Q: The target is UPF0250 protein Thpro_021183: MSDREQDGAETSFEFPCRFPIKVFGPAVPEFRGRVLALIREHAATVDDDAVRENLSRGGRYLSLTVTIEATDRAQLDAIYRALTACELVTMAL

The starting nanobody is: QVQLVESGGGLVQPGGSLRLSCAASGIIFSYAMAGWYRQAPGKQRELVARSTSDGSTSYADSVKGRFTISRDNDKSTVYLQMNSLKPEDTAVYYCNIIWYNRARLMLQSSWGQGTQVTVSS

Computed backbone of the complex, before any changes:
């Protein structure tokens, strides 16, 4: 019963859903815009109001929390792949 | 590996309360999406409550006002407080965590083993 539902591809993802994506990188002026551009390539609408930004204790790193209306698993996987490939992104969670 | 340990189920009378706990290890829990699902015999598993990493919560209509999901990131634990329990809440309750596995470059879903909740007089 529960074993059929250990795979994350089909069983626990209920679309559409609100999905917060956390992205970390250097505190440089272009970071926010670059991350939003990557996410927007795959999510039709992401308002600036859906973005929360936090500066690290030392001021050298930013975290962005971008909450999207996720439509399917392939969309999320594409976003994470793009973020992980981006040279400005040190971590996506 | 990721481990989820559920507790708090049991037998309770209608109108009673139970608190379920799910302790997670092997992940950065504060960034994970956590939820509770349930499955009654002969029925499909259904979402009961979900807590996002940013603090948003959502509930199935059948439990709104009676159930409350919460999380304690310091203890890596998600809770489900169940009040005003009804016989139709009888089910196996499962904890679920969605998290990004950077080593595998994929979102993963992990499930607990389930804890039985039985509501009967």
């Amino acid at each position: 019963m529960s074993d059929r539902e250990q795979d994350g591809a089909e069983t626990s993802f209920e679309f559409p859903c609100r999905f917060p994506i956390k992205v970390f990188g250097p505190a440089v002026p272009e970071f926010r815009g670059r991350v939003l551009a990557l996410i927007r390539e795959h999510a039709a609408t992401v308002d600036d109001d859906a973005v929360r930004e936090n500066l690290s204790r030392g001021g050298r790193y930013l975290s962005l929390t971008v909450t999207i209306e996720a439509t399917d698993r392939a969309q999320l996987d594409a976003i994470y792949r793009a973020l992980t490939a981006c040279e400005l992104v040190t971590m996506a969670l | 590996q990721v481990q989820l340990v559920e507790s708090g189920g049991g037998l309770v009378q209608p109108g009673g309360s139970l608190r379920l706990s799910c302790a997670a290890s092997g992940i950065i829990f504060s960034y994970a999406m956590a939820g509770w699902y349930r499955q009654a015999p002969g029925k499909q598993r259904e979402l009961v409550a979900r807590s996002t990493s940013d603090g948003s919560t959502s509930y199935a209509d059948s439990v709104k006002g009676r159930f409350t999901i919460s999380r304690d990131n310091d203890k890596s634990t998600v809770y489900l407080q169940m009040n005003s329990l009804k016989p139709e809440d009888t089910a196996v309750y499962y904890c679920n965590i969605i998290w990004y596995n950077r080593a595998r470059l994929m979102l993963q879903s992990s499930w607990g083993q389930g804890t039985q909740v039985t509501v009967s007089s």

A: All structures and binding effects here are model predictions, not experimental findings.

Q: Numbering sequentially along each chain, what does I28D+Y100L do to the nanobody?

A: Predicted binding is much weaker. Originally, Ile28 in CDR1 and Tyr100 in CDR3 both touch target Leu93, and Tyr100 also meets target Tyr80 and hydrogen-bonds to Thr84. The mutant cannot be placed reliably. A charge beside a hydrophobic residue, or the missing ring, could be responsible.

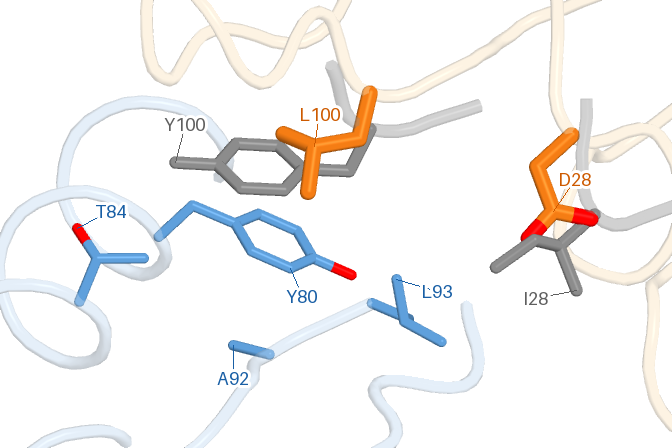
I28D+Y100L near target Tyr80, Thr84 and Leu93, with old side chains gray, new ones orange and target residues blue. Here and below, any dashes link polar atoms that lie close in one sampled model; some don't hold up in repeat predictions, and the text doesn't count them.

Q: What about S53Q+L107F?

A: Predicted affinity rises, making this the reference for later comparisons. In CDR2, Gln53 rests on target Pro20, which serine only grazes. In CDR3, Phe107 keeps leucine's contacts with target Phe13, Phe19, Leu76 and Tyr80, adds packing against Arg73, and moves its backbone hydrogen bond from Arg73 to Asp77. The ring plausibly fills this largely hydrophobic patch better, though either substitution could contribute. Binder Leu105 also gains target Arg81, while binder Tyr31 and Tyr100 lose some contacts.

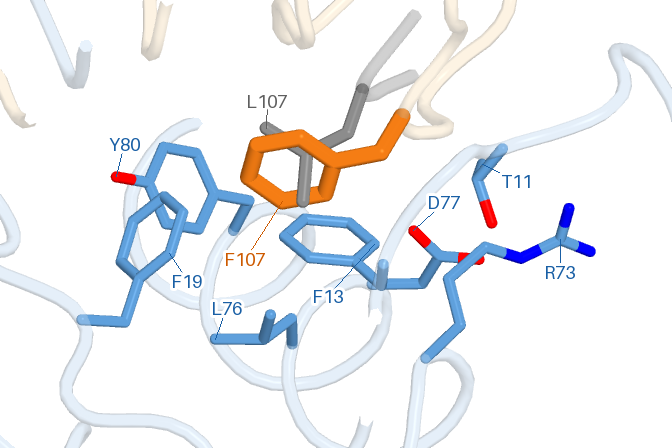
L107F among target Phe13, Phe19, Arg73, Leu76 and Tyr80.

Q: How does Y31N+F107D compare?

A: It is expected to hurt badly, and no dependable pose emerges. Binder Tyr31 lies against target Lys22 and Leu93 in the reference, and asparagine offers less surface. Asp107 would put a charge in the hydrophobic patch, where shedding water is probably costly.

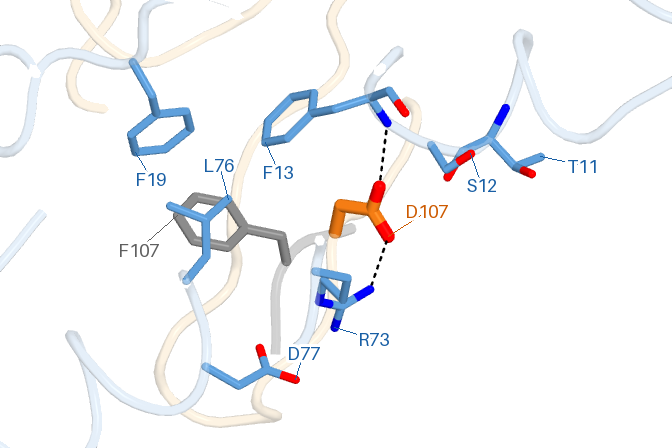
F107D with target Phe13, Phe19, Leu76 and Asp77.

Q: And Q108F+S109R, in CDR3?

A: Predicted affinity falls sharply. Binder Gln108 only brushes target Glu10 and Thr11, but Ser109 hydrogen-bonds to target Ser12 and pairs backbones with Glu10. Bulkier residues may crowd this close approach, although the mutant's placement is too uncertain to tell.

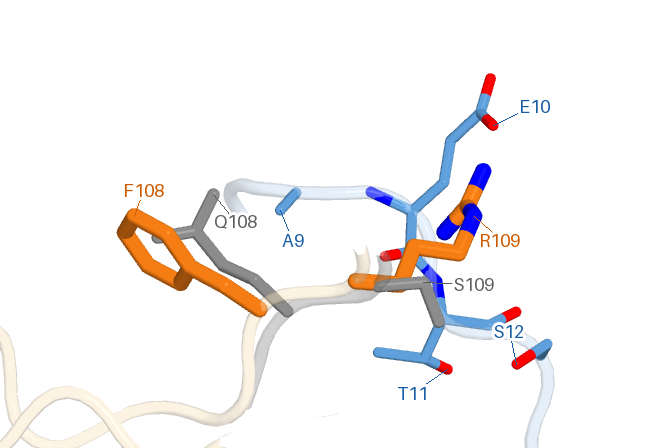
Q108F+S109R overlaid on the reference pose, beside target Glu10, Thr11 and Ser12.

Q: What happens with Y31K+Q53W?

A: Predicted binding is far weaker, with no trustworthy pose. Binder Lys31 would replace a ring with a positive charge near target Lys22, and tryptophan may be too large where Gln53 meets target Pro20.

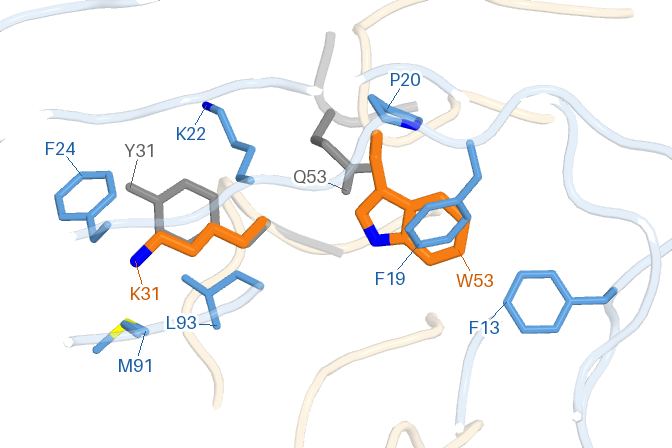
Y31K+Q53W overlaid on the reference pose, near target Pro20, Lys22 and Leu93.

Q: What does Y31H+Y100F do?

A: It is expected to help and becomes the reference. Binder His31 keeps target Leu93 and trades Lys22 for Met91. Phe100 sits against target Tyr80 as tyrosine does, suggesting the hydroxyl is dispensable. Binder Gln53 gains packing and a hydrogen bond at target Leu93, while Arg50 loses its bond to target Ser12. Neither substitution can be credited alone.

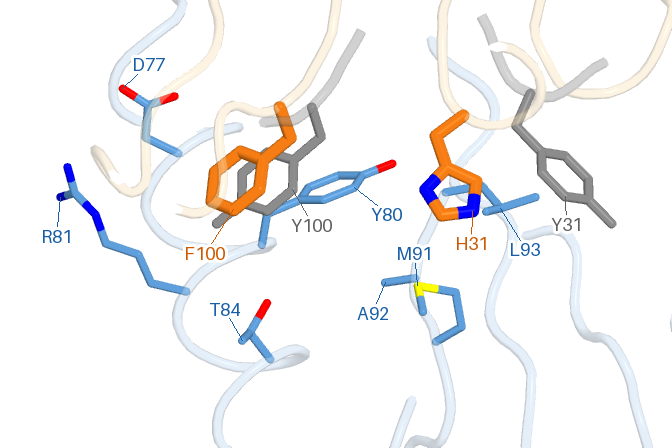
Y31H+Y100F with target Tyr80, Met91 and Leu93.

Q: How about N96D+I98K?

A: Predicted affinity falls steeply, leaving no reliable complex. In the reference's CDR3, Asn96 hydrogen-bonds to target Ser12, and Ile98 touches target Ser12 and Phe13. Burying new charges against these uncharged partners is probably unfavorable.

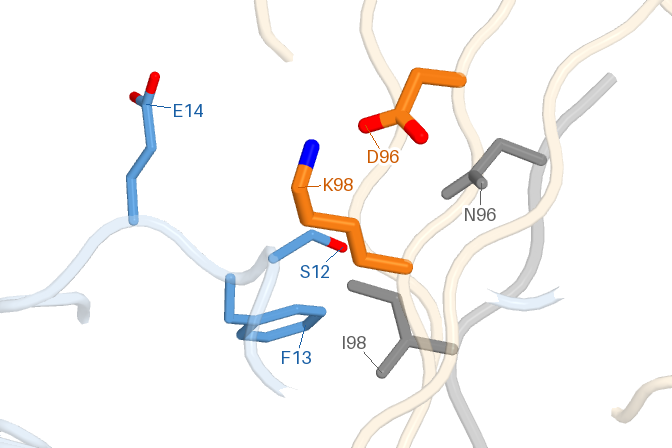
N96D+I98K beside target Ser12, Phe13 and Glu14.

Q: And R102N+L105I?

A: This pair is expected to hurt greatly. In CDR3, Arg102 hydrogen-bonds to the backbone of target Ala92, and Leu105 holds target Arg81 through packing and a backbone bond. Asparagine may lack the reach and isoleucine's branching may fit poorly, but there is no credible pose to check.

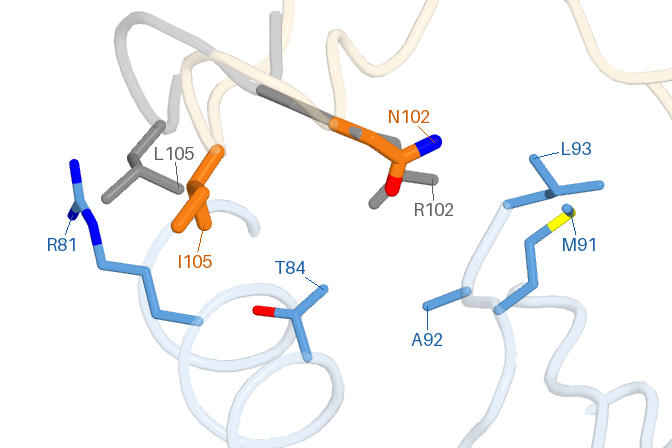
R102N+L105I near target Arg81 and Ala92.

Q: What comes of F100I+L105R?

A: Predicted binding is weaker. Binder Ile100 keeps target Tyr80 and adds Leu93, while Arg105 keeps target Arg81 and adds Tyr80 and a hydrogen bond to Thr84. However, the binder shifts, separating His31 from target Met91 and Gln53 from target Leu93. Those losses, or placing two arginines together, may outweigh the gains.

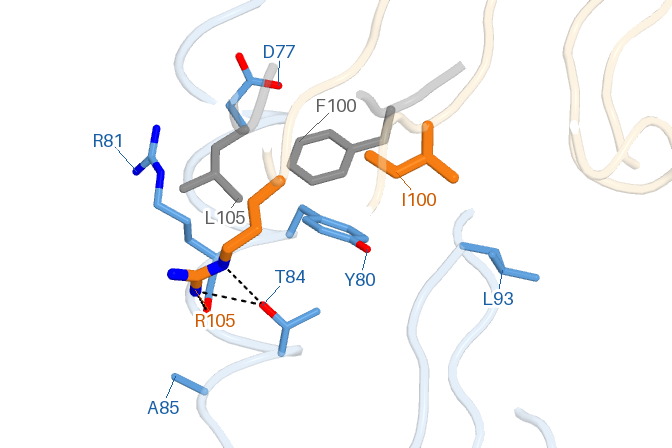
F100I+L105R with target Tyr80, Arg81, Thr84 and Leu93.

Q: What about H31V+F100L?

A: Predicted affinity falls a long way, and the pose is unresolved. The binder gives up rings that touch target Met91 and Leu93 from position 31, and Tyr80 from position 100. Smaller branched side chains may cover these surfaces poorly.

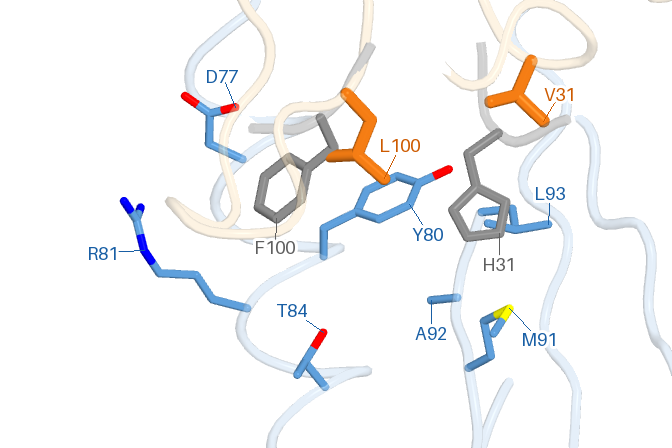
H31V+F100L near target Tyr80, Met91 and Leu93.

Q: And F100L+R104I?

A: Predicted binding is much weaker. Binder Leu100 still touches target Tyr80, while position 104 goes from skimming target Arg81 to having no stable partner. The binder moves, and its His31 and Gln53 lose target Met91 and Leu93, respectively. Every Leu100 or Ile100 mutant so far fares poorly, suggesting a preference for an aromatic ring, though each carries another substitution.

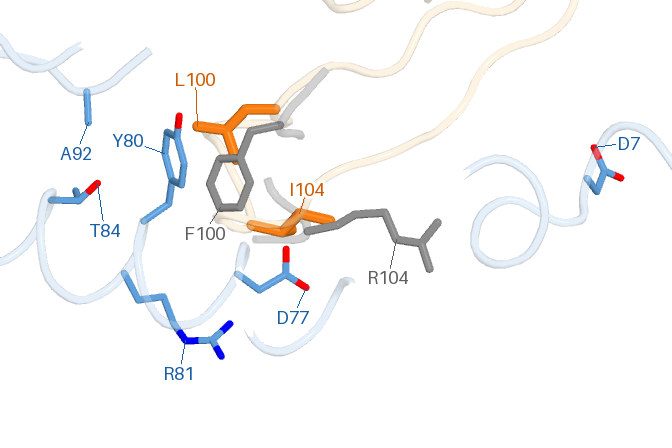
F100L+R104I beside target Tyr80 and Arg81.

Q: How does L105I+S109A fare?

A: It is expected to hurt. Binder Ile105 retains leucine's contacts with target Arg81. Ala109 loses serine's hydrogen bond to target Ser12 and touches Ala9 instead, in a shifted pose. The missing hydroxyl is a plausible cause.

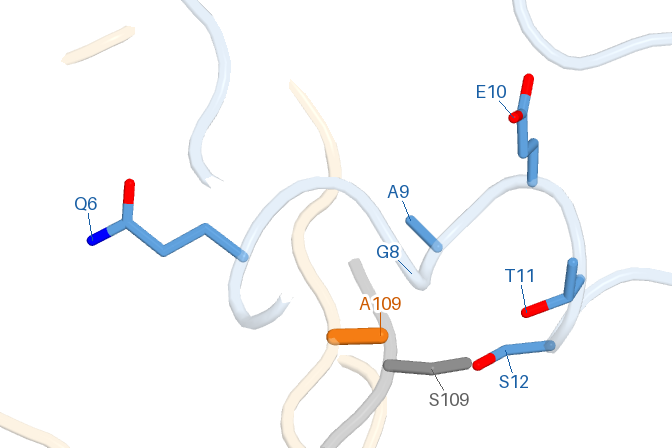
S109A with target Ala9 and Ser12.

Q: What does H31I+D54W do?

A: Predicted affinity falls heavily, with no convincing placement. Binder Asp54 in CDR2 rests on target Pro20, where tryptophan may not fit, and isoleucine may not reproduce histidine's packing against target Met91 and Leu93.

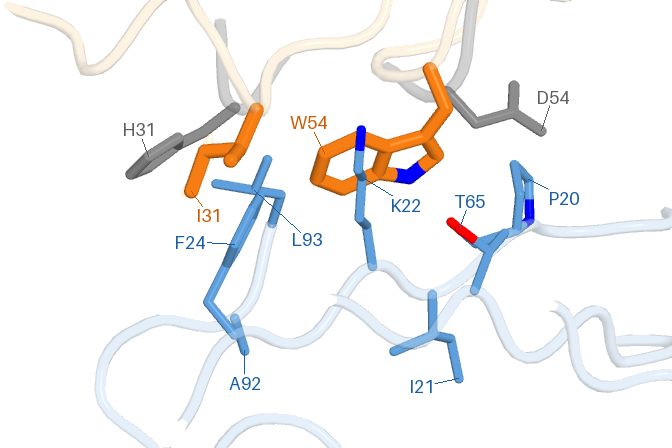
H31I+D54W overlaid on the reference pose, near target Pro20, Lys22 and Leu93.

Q: And D54E+I98L+L105M?

A: Predicted binding is much stronger, and this becomes the reference. Binder Glu54 keeps target Pro20, adds Thr65 and forms salt bridges with Lys22 and Arg52, presumably because it reaches farther than aspartate. Position 98 exchanges target Ser12 and Phe13 for Phe19, and flexible Met105 keeps target Arg81 while adding Thr84. As the pose shifts, binder Arg50 bonds to the backbone of target Glu14, while His31 loses target Met91 and Gln53 loses target Leu93, so those contacts appear dispensable. The salt bridges are an attractive explanation, but the three substitutions come together.

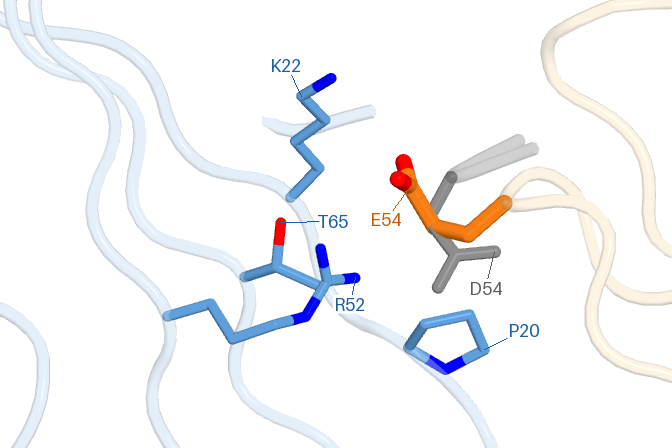
D54E among target Pro20, Lys22, Arg52 and Thr65.

Q: What happens with R50I+M105G?

A: It is expected to hurt severely. Arg50 in CDR2 contacts target Glu14 and Cys17, whereas isoleucine merely grazes Phe13. Binder Gly105 keeps the backbone bond to target Arg81 but has no side chain to lay against Arg81 and Thr84. The binder shifts, and its Glu54 loses the salt bridge to target Lys22.

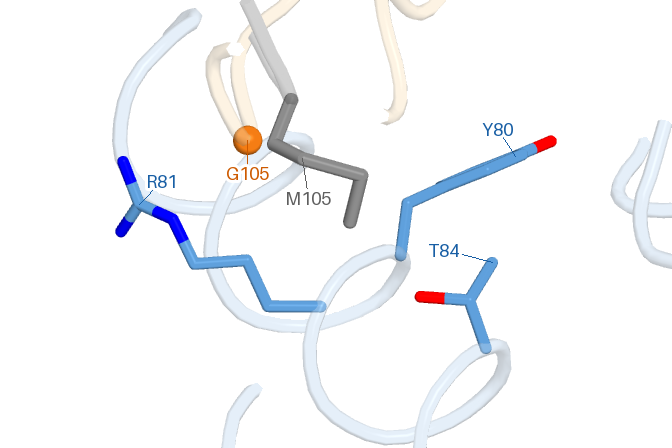
M105G beside target Tyr80, Arg81 and Thr84.

Q: How about H31K+M33L, in CDR1?

A: Predicted affinity falls markedly. Positions 31 and 33 still touch target Leu93 and Phe19, respectively, so their own contacts explain little. Binder Glu54 does lose its bridge to target Lys22, which may contribute.

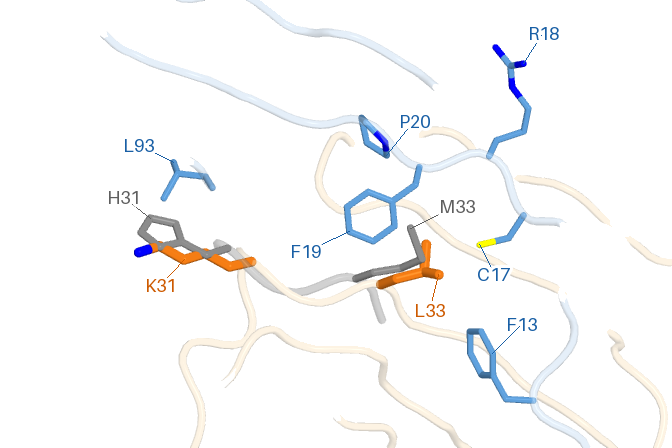
H31K+M33L with target Phe19 and Leu93.

Q: And R50Y+T52V, in CDR2?

A: Predicted binding is far weaker. Binder Val52 touches target Pro20 as threonine does, but Tyr50 settles against target Phe13, giving up Glu14 and Cys17. The pose moves and the bridge to target Lys22 breaks again, despite new hydrogen bonds from framework Tyr37. Arg50 may help hold the binder in register.

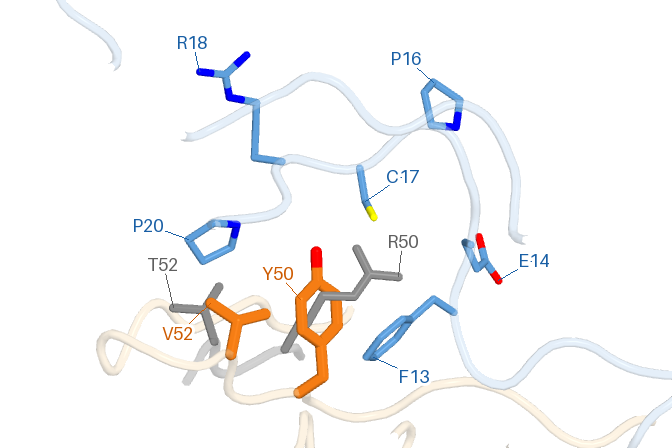
R50Y+T52V near target Phe13, Glu14, Cys17 and Pro20.

Q: What about L98F+S109D?

A: Predicted affinity falls. Binder Phe98 keeps target Phe19 and adds Phe13, Arg73 and Leu76. Asp109 bonds to target Ser12, whereas the reference's serine bonds to Glu14. In the shifted pose, binder Arg50 also loses its bond to target Glu14. Repulsion between the acids, or the ring's bulk, may cancel the extra packing.

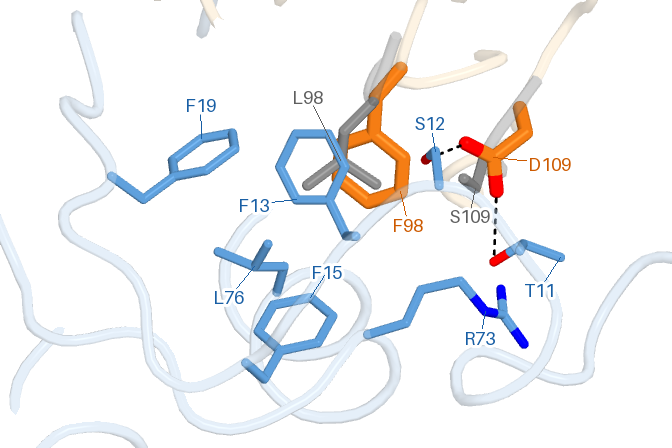
L98F+S109D with target Ser12, Phe13, Phe19, Arg73 and Leu76.

Q: Which design comes out best overall?

A: The one carrying Y31H+S53Q+D54E+I98L+Y100F+L105M+L107F, whose predicted binding is much stronger than the starting nanobody's, with a confidently modelled interface. Its sequence is: QVQLVESGGGLVQPGGSLRLSCAASGIIFSHAMAGWYRQAPGKQRELVARSTQEGSTSYADSVKGRFTISRDNDKSTVYLQMNSLKPEDTAVYYCNILWFNRARMMFQSSWGQGTQVTVSS

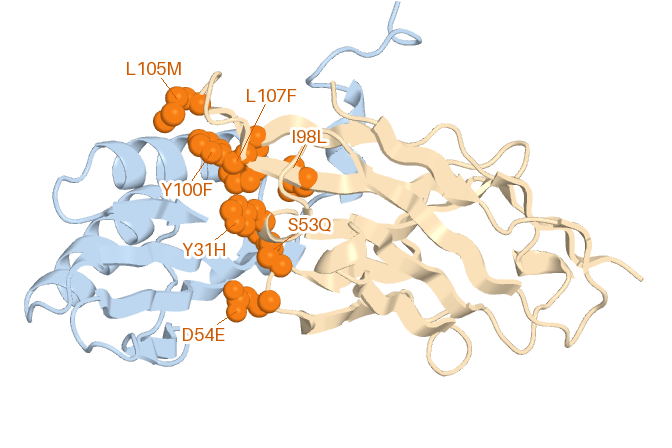
The final complex, with the target pale blue, the binder pale orange and side chains that differ from the start as orange spheres.

Q: So what does this target want from a binder?

A: The predictions favor hydrophobic packing flanked by polar anchors. On the binder, that means aromatic Phe107 against target Phe19, Arg73, Leu76 and Tyr80, another ring at position 100 against target Tyr80, and nonpolar Met33 and Leu98 on target Phe19. Flexible Met105 suits target Arg81 and Thr84, and a ring such as His31 suits target Leu93.

For anchors, they favor a long acidic side chain at binder position 54, reaching target Lys22 and Arg52, with binder Arg50 and a small Ser109 hydrogen-bonding to target Glu14.

They disfavor charges at binder positions 98 and 107, aliphatic residues at 100, lysine or branched residues at 31, tryptophan at 53 or 54, and replacing Arg50 or Ser109. Because every mutant combines substitutions, each single-position preference remains an inference.